Substitutions in a minibinder against a DUF4404 domain-containing protein

The target was a DUF4404 domain-containing protein from Chthoniobacterales bacterium.

Target sequence: MRSIRRTEARSPTTMIEDRIEVIESTLVQAQNIPGDRKAELLKLVAELRSEVRKLAETHRDEASSIASFAEVSAHEVSRSQKNTQLAETALHGLHLSVQGLEESHPVIVGIVNRFATALSNMGL

Starting binder sequence: MSSEEEELYKELSSKVDFIEKLLDILSKFHGMDKEFKEFFKRALKLAENAIKKYKNGDEDEDEIEEDLESMLILLAEIKKILEDKLRKKKRKKS

Structure prediction before any mutation:
């Protein structure tokens, strides 16, 4: 797939992509993540971006919620002073964001589960 | 004290009050999955604890602001879910 330029006007899909950019920036800038773990997380973010974009074409509200919960989860896990209960609650929301998609969209469910597990392993 | 921090606390308090009212209404209709209910109550309790800590002056100002911003995103998502469930019981989406 060719790279998609970020020249689109602000639309609901652009707002979702803005959240994915924030996740990516958060993980790049995090000082508490070893480089090999950071590479793993960034690869999962690229997969998440692709699948969330596809989902948004037919399930925009679900795609938006996945992006929002993923953003908060990445933020809370990347903080130098973690709020453990808040991070755990954000990850719980991320898990629930794909509830009901297991049969129709197994690929995004799998990516979200792997992303959540990788974040949880950062010391929750 | 930051005026932006105070605005965040006011917004958080308003969302907590509104979401508690929506949860109370929806509990009477028995239409909500237990997993979502537990998630909503947990998120609300965190927000209430943060509001209490702000009023008491117990925490680092930067840490409180970071907590509030994350909680506002969580509560915005909870509000969307609750409003959607309430709308489906009363009228169709336009």
């Amino acid at each position: 797939m060719r790279s998609i330029r970020r020249t689109e006007a602000r639309s609901p899909t652009t707002m979702i992509e803005d959240r994915i950019e924030v996740i990516e920036s958060t993980l790049v800038q995090a000082q508490n993540i070893p480089g090999d773990r950071k590479a793993e997380l960034l690869k999962l973010v690229a997969e998440l971006r692709s699948e969330v974009r596809k989902l948004a074409e037919t399930h925009r509200d679900e795609a938006s919620s996945i992006a929002s919960f993923a953003e908060v989860s990445a933020h809370e896990v990347s903080r130098s002073q973690k709020n453990t209960q808040l991070a755990e609650t954000a990850l719980h929301g991320l898990h629930l964001s794909v509830q009901g998609l297991e049969e129709s969209h197994p690929v995004i469910v799998g990516i979200v589960n792997r992303f959540a597990t990788a974040l949880s392993n950062m010391g929750l | 004290m930051s005026s932006e921090e105070e605005e965040l606390y006011k917004e958080l308090s308003s969302k907590v009050d509104f979401i508690e009212k929506l949860l109370d209404i929806l509990s009477k209709f028995h239409g909500m999955d237990k997993e979502f209910k537990e998630f909503f109550k947990r998120a609300l309790k965190l927000a209430e604890n943060a509001i209490k800590k702000y009023k008491n002056g117990d925490e680092d100002e930067d840490e409180i602001e970071e907590d509030l911003e994350s909680m506002l995103i969580l509560l915005a998502e909870i509000k969307k879910i609750l409003e959607d469930k309430l709308r489906k019981k009363k009228r169709k989406k336009s």

However plausible, all structures and binding effects reported here were computed, and none was measured.

Trial 1. K45R replaced Lys45, in binder helix 2, which had no stable contact with the target. Predicted affinity was maintained relative to the starting design, which remained the current lead. Arg45 also made no lasting contact, as might be expected of a swap that conserved the charge outside the interface.

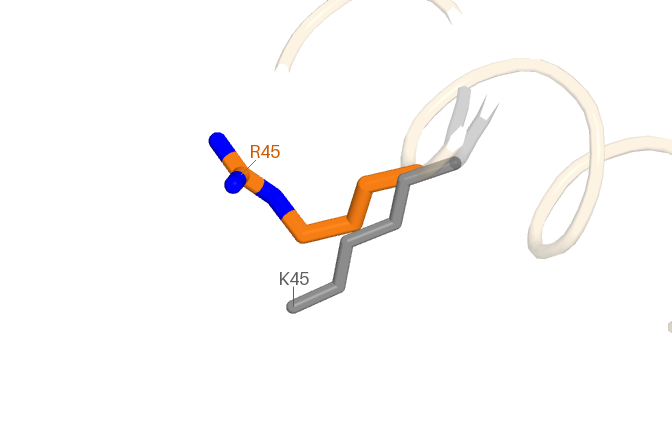
K45R, with no target residue near enough to draw; close-ups show the old side chain in gray, the new one in orange and target residues in blue. Dashes in these pictures mark polar contacts in a single prediction; the text goes by what most predictions agree on, which may be fewer bonds.

Trial 2. E35R and K93E reversed charges in binder helices 2 and 3. Glu35 had grazed target His92 and Leu96, while Lys93 had no steady contact. With both substitutions, recognition of the target was predicted to continue unaltered, and neither was kept. Arg35 packed against and hydrogen-bonded to target Gln99, and Glu93 stayed clear. A polar contact with this loop residue may have been worth little more than the contact with water it replaced.

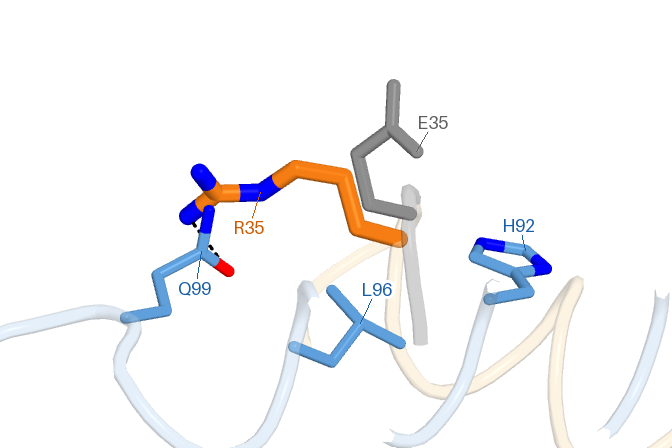
E35R with target His92, Leu96 and Gln99.

Trial 3. N49E added an acid at Asn49, a helix 2 residue of the binder with no persistent target contact. In the prediction, the mutant looked no better or worse than the current lead and was set aside. Glu49 only brushed target Gln85, probably too lightly to matter.

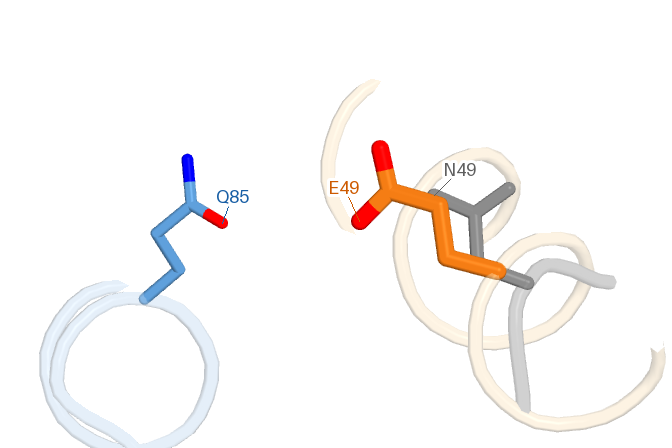
N49E with target Gln85.

Trial 4. E66Y and L74Q both altered binder helix 3. Glu66 had lain against target His75 and Arg79, hydrogen-bonding to the histidine and forming a salt bridge with the arginine. Leu74 had packed against target Phe69, Val72 and Ala90. When evaluated, the pair severely hurt predicted binding and was discarded. The binder could not be placed reliably on the target. Losing the salt bridge or putting a polar amide into a hydrophobic patch could each have been responsible.

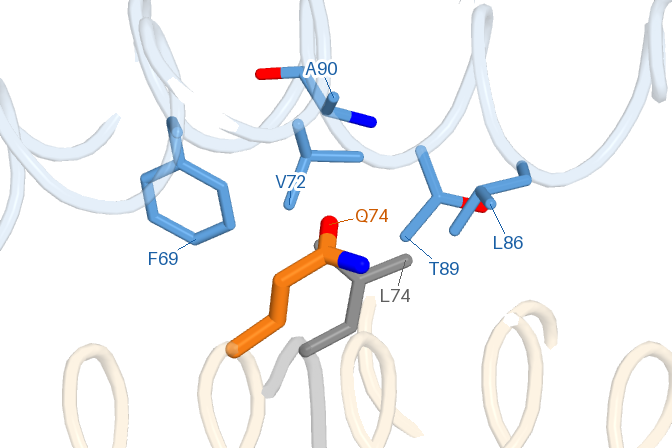
L74Q with target Phe69, Val72, Leu86, Thr89 and Ala90.

Trial 5. E35L and E66H replaced binder Glu35, at the fringe near target His92 and Leu96, and Glu66, the partner of target His75 and Arg79. This sequence was predicted to bind far more loosely than the current lead and was dropped. Leu35 packed against Leu96. His66 still touched His75 but lost the hydrogen bond and salt bridge, and binder Ser70 stopped packing against target Glu76. Removal of the charge facing Arg79 was the likelier cause, although it was not tested alone.

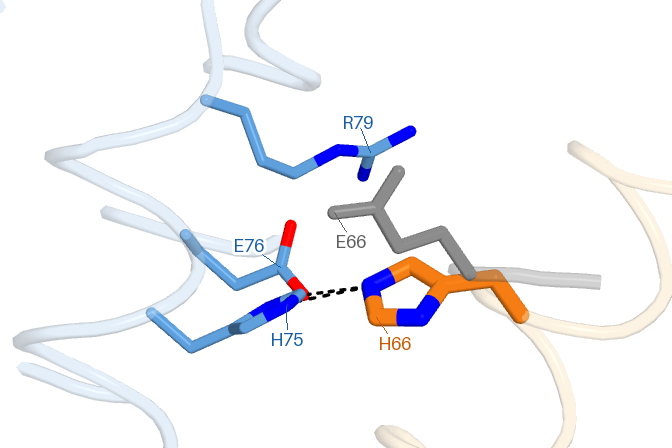
E66H with target His75, Glu76 and Arg79.

Trial 6. F36M and L74Y changed binder Phe36, which rested on target Leu96 from helix 2, and Leu74, which sat against target Phe69, Val72 and Ala90. The prediction left the binder holding the target much less tightly, and the pair was rejected. No dependable bound arrangement emerged. Tyrosine may have been too large and polar for the leucine's site, consistent with trial 4, but Met36 could also have contributed.

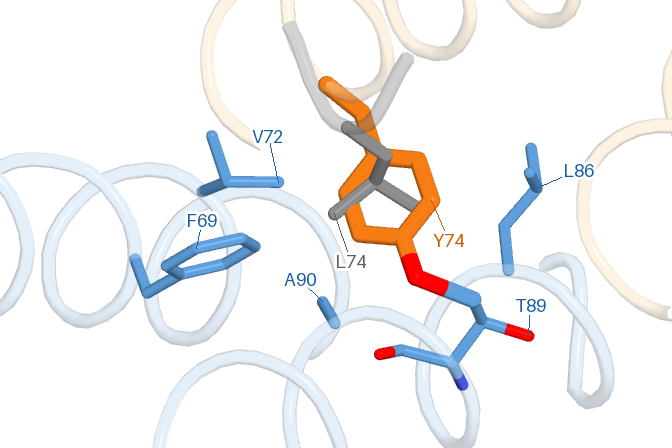
L74Y with target Phe69, Val72, Leu86, Thr89 and Ala90.

Trial 7. F39L and E77F were made together. Phe39, in binder helix 2, had covered target Phe69, Thr89, His92, Gly93 and Leu96. Glu77, in helix 3, had hydrogen-bonded to target Ser65 and Ser68 and packed against them and Phe69. Predicted affinity decreased sharply against the current lead, which stood. Leu39 no longer reached Phe69, while Phe77 touched target Arg19, Ser68 and Phe69 without hydrogen bonding. Both the smaller side chain at 39 and the loss of a partner for the serine hydroxyls were plausible costs.

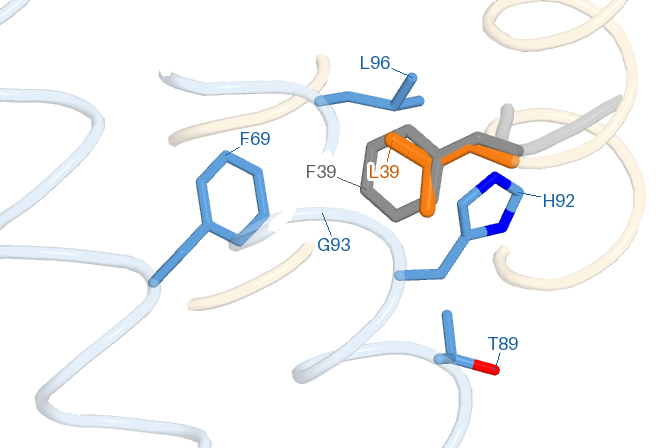
F39L with target Phe69, Thr89, His92, Gly93 and Leu96.

Trial 8. F36Y added a hydroxyl to binder Phe36, whose ring lay against target Leu96. Recognition was expected to be unaltered by this substitution, so it was not retained. Tyr36 preserved the packing and hydrogen-bonded to the Leu96 backbone. The new bond may only have repaid the cost of stripping water from the groups involved.

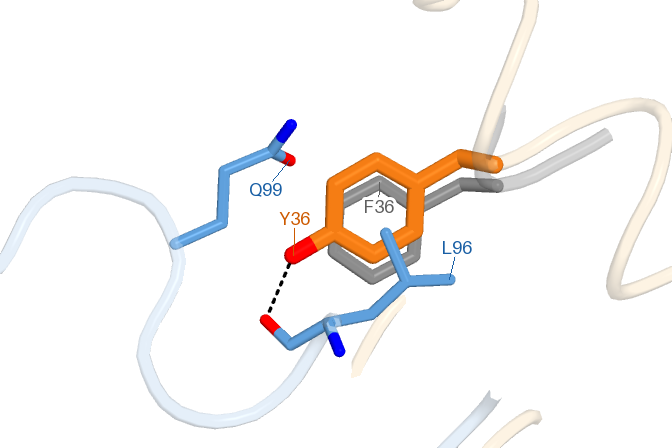
F36Y with target Leu96 and Gln99.

Trial 9. L46D and S70Y changed binder helices 2 and 3. Leu46 had packed against target Gln85, Leu86 and Thr89, while Ser70 had hydrogen-bonded to target Glu76 and nestled against it and Leu86. The modelled mutant looked like a large step backward and went no further. Asp46 touched Gln85 and hydrogen-bonded to Thr89, and Tyr70 lay against target Val72 and His75, hydrogen-bonding to the latter. Both left Leu86, as did binder Asp67, suggesting that new polar bonds could not compensate for uncovering this hydrophobic residue.

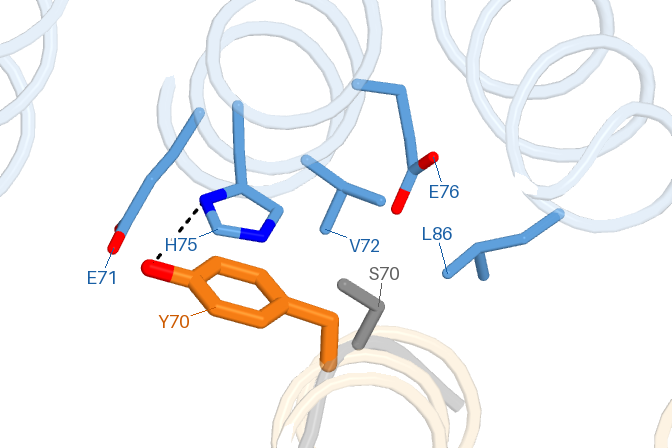
S70Y with target Glu71, Val72, His75, Glu76 and Leu86.

Trial 10. F18E replaced Phe18, in binder helix 1, which had no stable contact with the target. On evaluation, the substitution helped predicted binding, and this design became the current lead. Glu18 made no steady contact either, so the interface did not explain the gain. An indirect effect on the binder's fold or overall charge was possible.

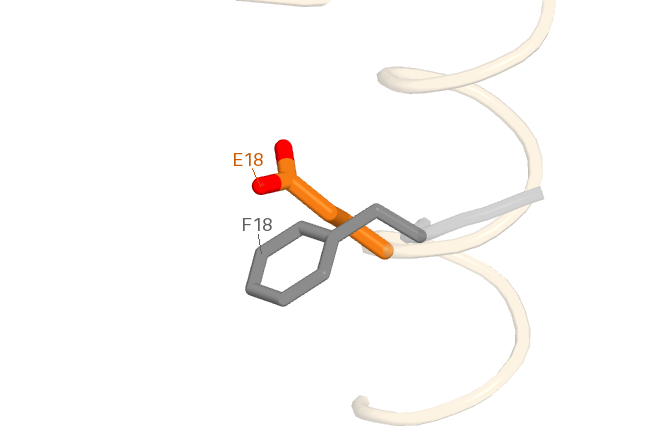
F18E, with no target residue near enough to draw.

Trial 11. E35H was applied to the new lead, in which binder Glu35 skimmed target His92 and Leu96. The resulting sequence was predicted to bind with about the same tightness and was not adopted. His35 made only glancing contact with those residues and target Gln99, while binder Phe36 lost a contact it had made with Gln99 in the current lead. Position 35 appeared too peripheral to discriminate much between side chains.

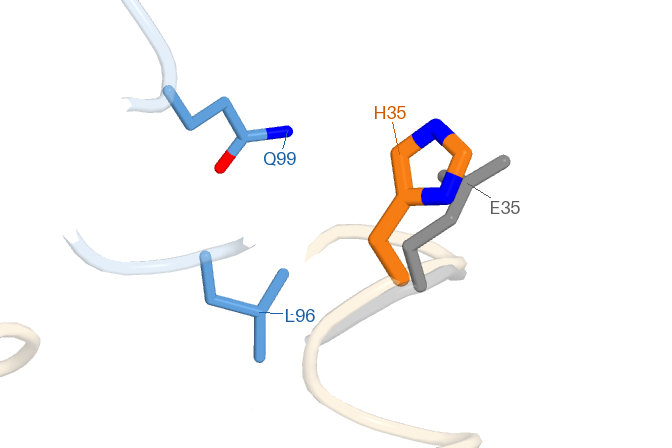
E35H with target Leu96 and Gln99.

Trial 12. D33S and E77W replaced Asp33, a binder loop residue hydrogen-bonded to target Gln99, and Glu77, which bonded to target Ser65 and Ser68 beside Phe69. The pair probably left the binder attached less tightly, according to the prediction, and was dropped. Ser33 scarcely reached Gln99. Trp77 spread over target Ser64, Ser65, Ser68 and Phe69 but hydrogen-bonded only to Ser68, and binder Leu74 lost target Val72. As in trial 7, an aromatic ring may have suited the serines poorly, although the loop change could have shared the cost.

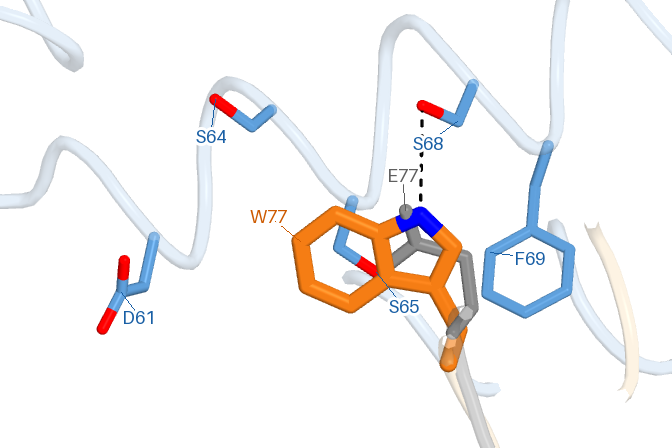
E77W with target Asp61, Ser64, Ser65, Ser68 and Phe69.

Trial 13. L46F and K80R enlarged binder Leu46, which packed against target Gln85, Leu86 and Thr89, and Lys80, which lightly touched target Ser64 and Ser65 from helix 3. Computed affinity fell far below that of the current lead, and the pair was rejected. Phe46 contacted target Asn83, Gln85 and Leu86 but left Thr89, while Arg80 hydrogen-bonded to Ser64. The rigid ring may have fitted poorly where leucine had sat, though the two effects were not separated.

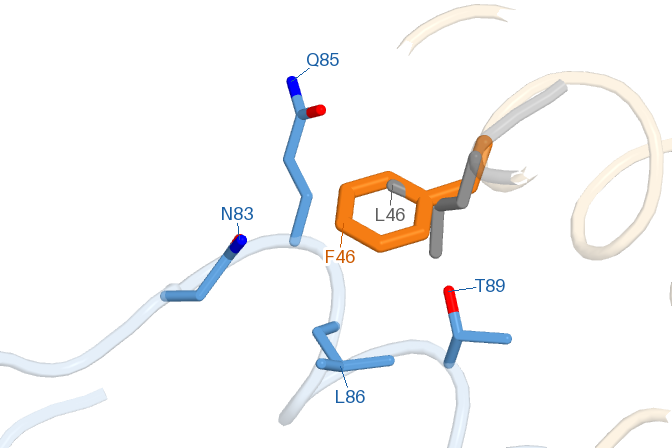
L46F with target Asn83, Gln85, Leu86 and Thr89.

Trial 14. D67S was combined with K80R in binder helix 3. Asp67 had formed a salt bridge with target Arg79, hydrogen-bonded to Asn83 and touched Leu86, but lay near the like-charged target Glu76. Lys80 had grazed target Ser64 and Ser65. Recognition was predicted to continue essentially unaltered, leaving the current lead in place. Ser67 hydrogen-bonded to Arg79 and Asn83. Arg80 formed a salt bridge with target Asp61 and hydrogen-bonded to its backbone and to Ser65. Gains and losses may have cancelled, and the tolerance of Arg80 pointed to Phe46 as the main liability in trial 13.

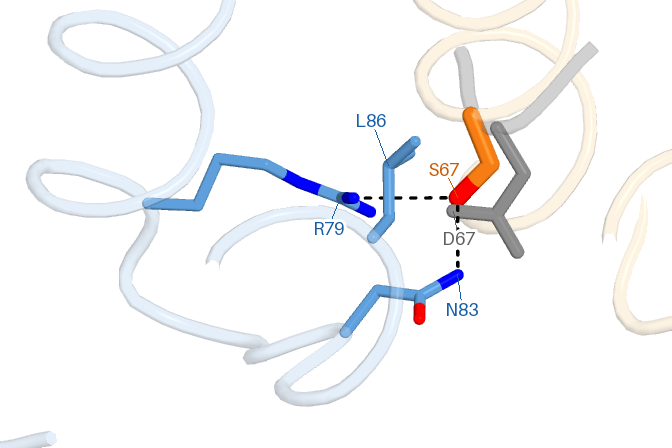
D67S with target Arg79, Asn83 and Leu86.

Trial 15. E66D and D67Y changed the adjacent binder acids that formed salt bridges with target Arg79. Glu66 had also bonded to target His75, and Asp67 to Asn83. The mutant looked equivalent to the current lead in the prediction and was not carried forward. Asp66 kept its salt bridge and hydrogen bond, though it neared target Glu76. Tyr67 packed against Arg79, Asn83 and Leu86 and hydrogen-bonded to the backbone of target Gln81. An acid at 66 therefore seemed sufficient for this arginine-bearing loop.

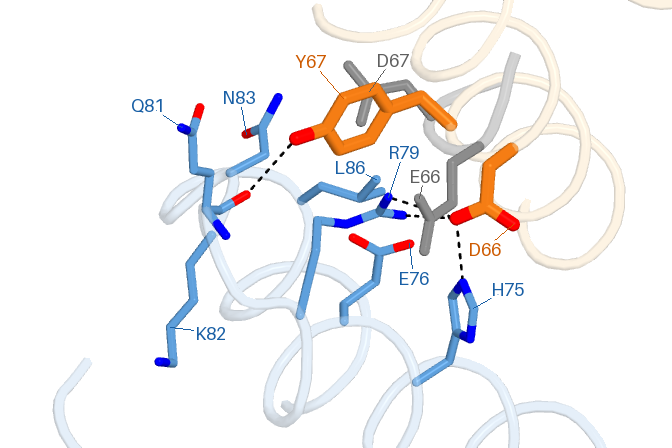
D67Y and E66D with target His75, Glu76, Arg79, Gln81, Lys82, Asn83 and Leu86.

Trial 16. M71L and K80R were made in binder helix 3. In the current lead, Met71 only just reached target Leu86, and Lys80 was in marginal contact with target Ser64 and Ser65. Evaluated together, the substitutions helped predicted binding, and both joined F18E in a new current lead. Leu71 packed against Leu86. Arg80 again lay against target Asp61, forming a salt bridge and hydrogen bonds to its backbone and to Ser65. Snugger hydrophobic packing and the guanidinium group's capacity for multiple bonds could both have helped, but neither was isolated.

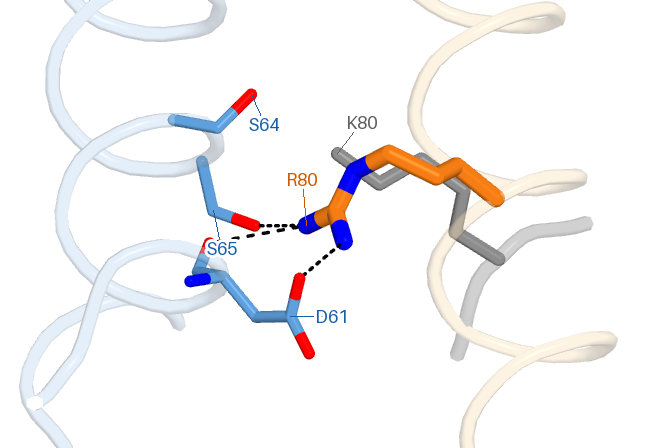
K80R with target Asp61, Ser64 and Ser65.

Trial 17. I25E and E66D replaced Ile25, in binder helix 1 and without steady target contact, and Glu66, which engaged target His75 and Arg79. The sequence was predicted to bind about as tightly as the current lead, which was retained. Glu25 remained out of contact. Asp66 lost the hydrogen bond to His75 but kept the packing and salt bridge, suggesting that charge mattered more here than side-chain length.

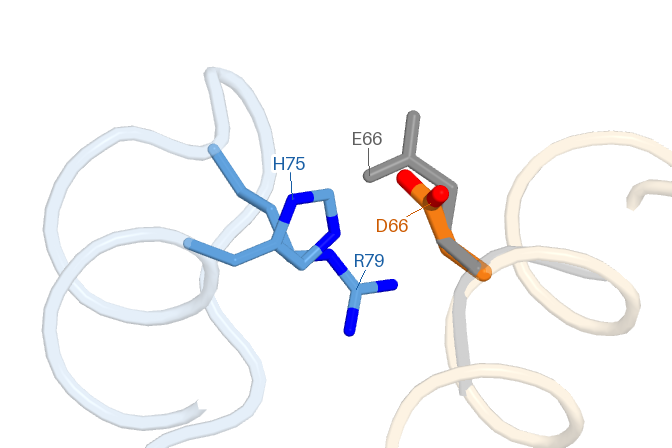
E66D with target His75 and Arg79.

Trial 18. F39L, this time alone, replaced the binder ring lying across target Phe69, Thr89, His92, Gly93 and Leu96. The prediction indicated that the binder probably held the target less tightly, and Phe39 was kept. Leu39 touched the same residues, so the identity of the contacts did not account for the loss. A broad, flat ring may have filled the space over Gly93 more completely, which would also fit trial 7.

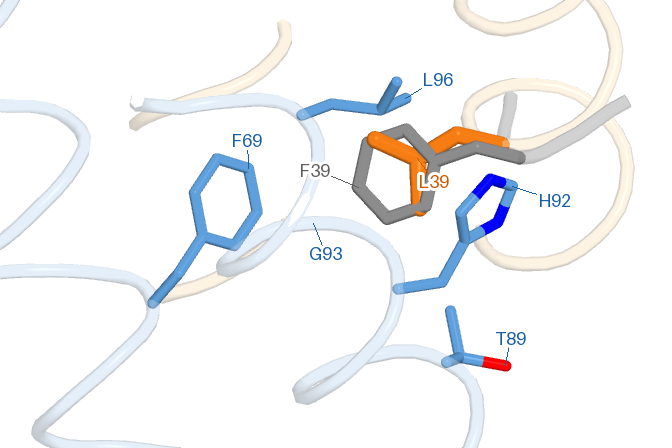
F39L with target Phe69, Thr89, His92, Gly93 and Leu96.

Trial 19. R42D reversed the charge of Arg42, in binder helix 2, which hydrogen-bonded to target His92 in the current lead. Predicted affinity was maintained, and the substitution was not adopted. Asp42 lost that bond and merely brushed target Thr89, implying that the arginine's contact had contributed little.

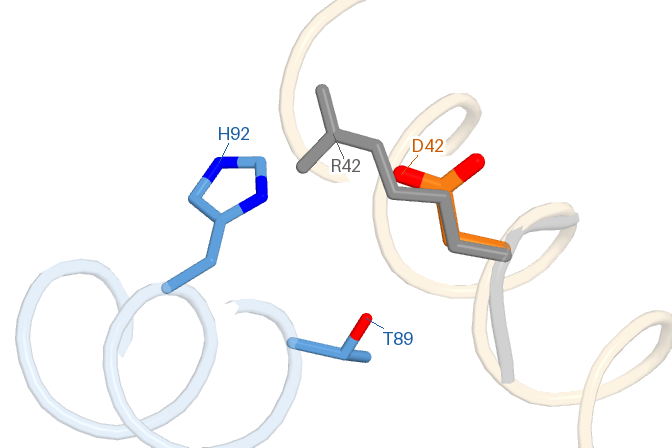
R42D with target Thr89 and His92.

The best design overall came from trial 16 and carried F18E, M71L and K80R. It was predicted to bind better than the starting design, and its interface was modelled with confidence.

Final binder sequence: MSSEEEELYKELSSKVDEIEKLLDILSKFHGMDKEFKEFFKRALKLAENAIKKYKNGDEDEDEIEEDLESLLILLAEIKRILEDKLRKKKRKKS

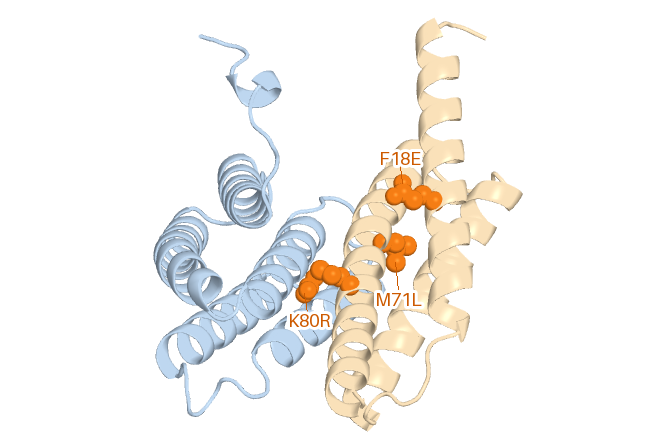
The final complex, with the target in pale blue, the binder in pale orange and side chains that differ from the start as orange spheres.

For this target, the predictions favored a closely fitted hydrophobic center supplied by binder helices 2 and 3. This meant phenylalanine at 39 over target Phe69 and Gly93, leucine at 74 against Phe69, Val72 and Ala90, and leucines at 46 and 71 against Leu86. Around it they favored complementary polar side chains: either acid at 66 for target Arg79, a small serine at 70 beside Glu76, glutamate at 77 for Ser65 and Ser68, and arginine at 80 for Asp61. Glutamate at 18 was favored without an evident contact. Binder positions 42 and 67, and the periphery at 35, 45 and 49, tolerated some variation.

The predictions argued against shrinking binder Phe39, placing polar or aromatic residues at 46 or 74, removing the acid at 66, and introducing aromatic rings at 70 or 77. Of these cautions, only the one at 39 was established by a single substitution, and the rest were inferred from pairs.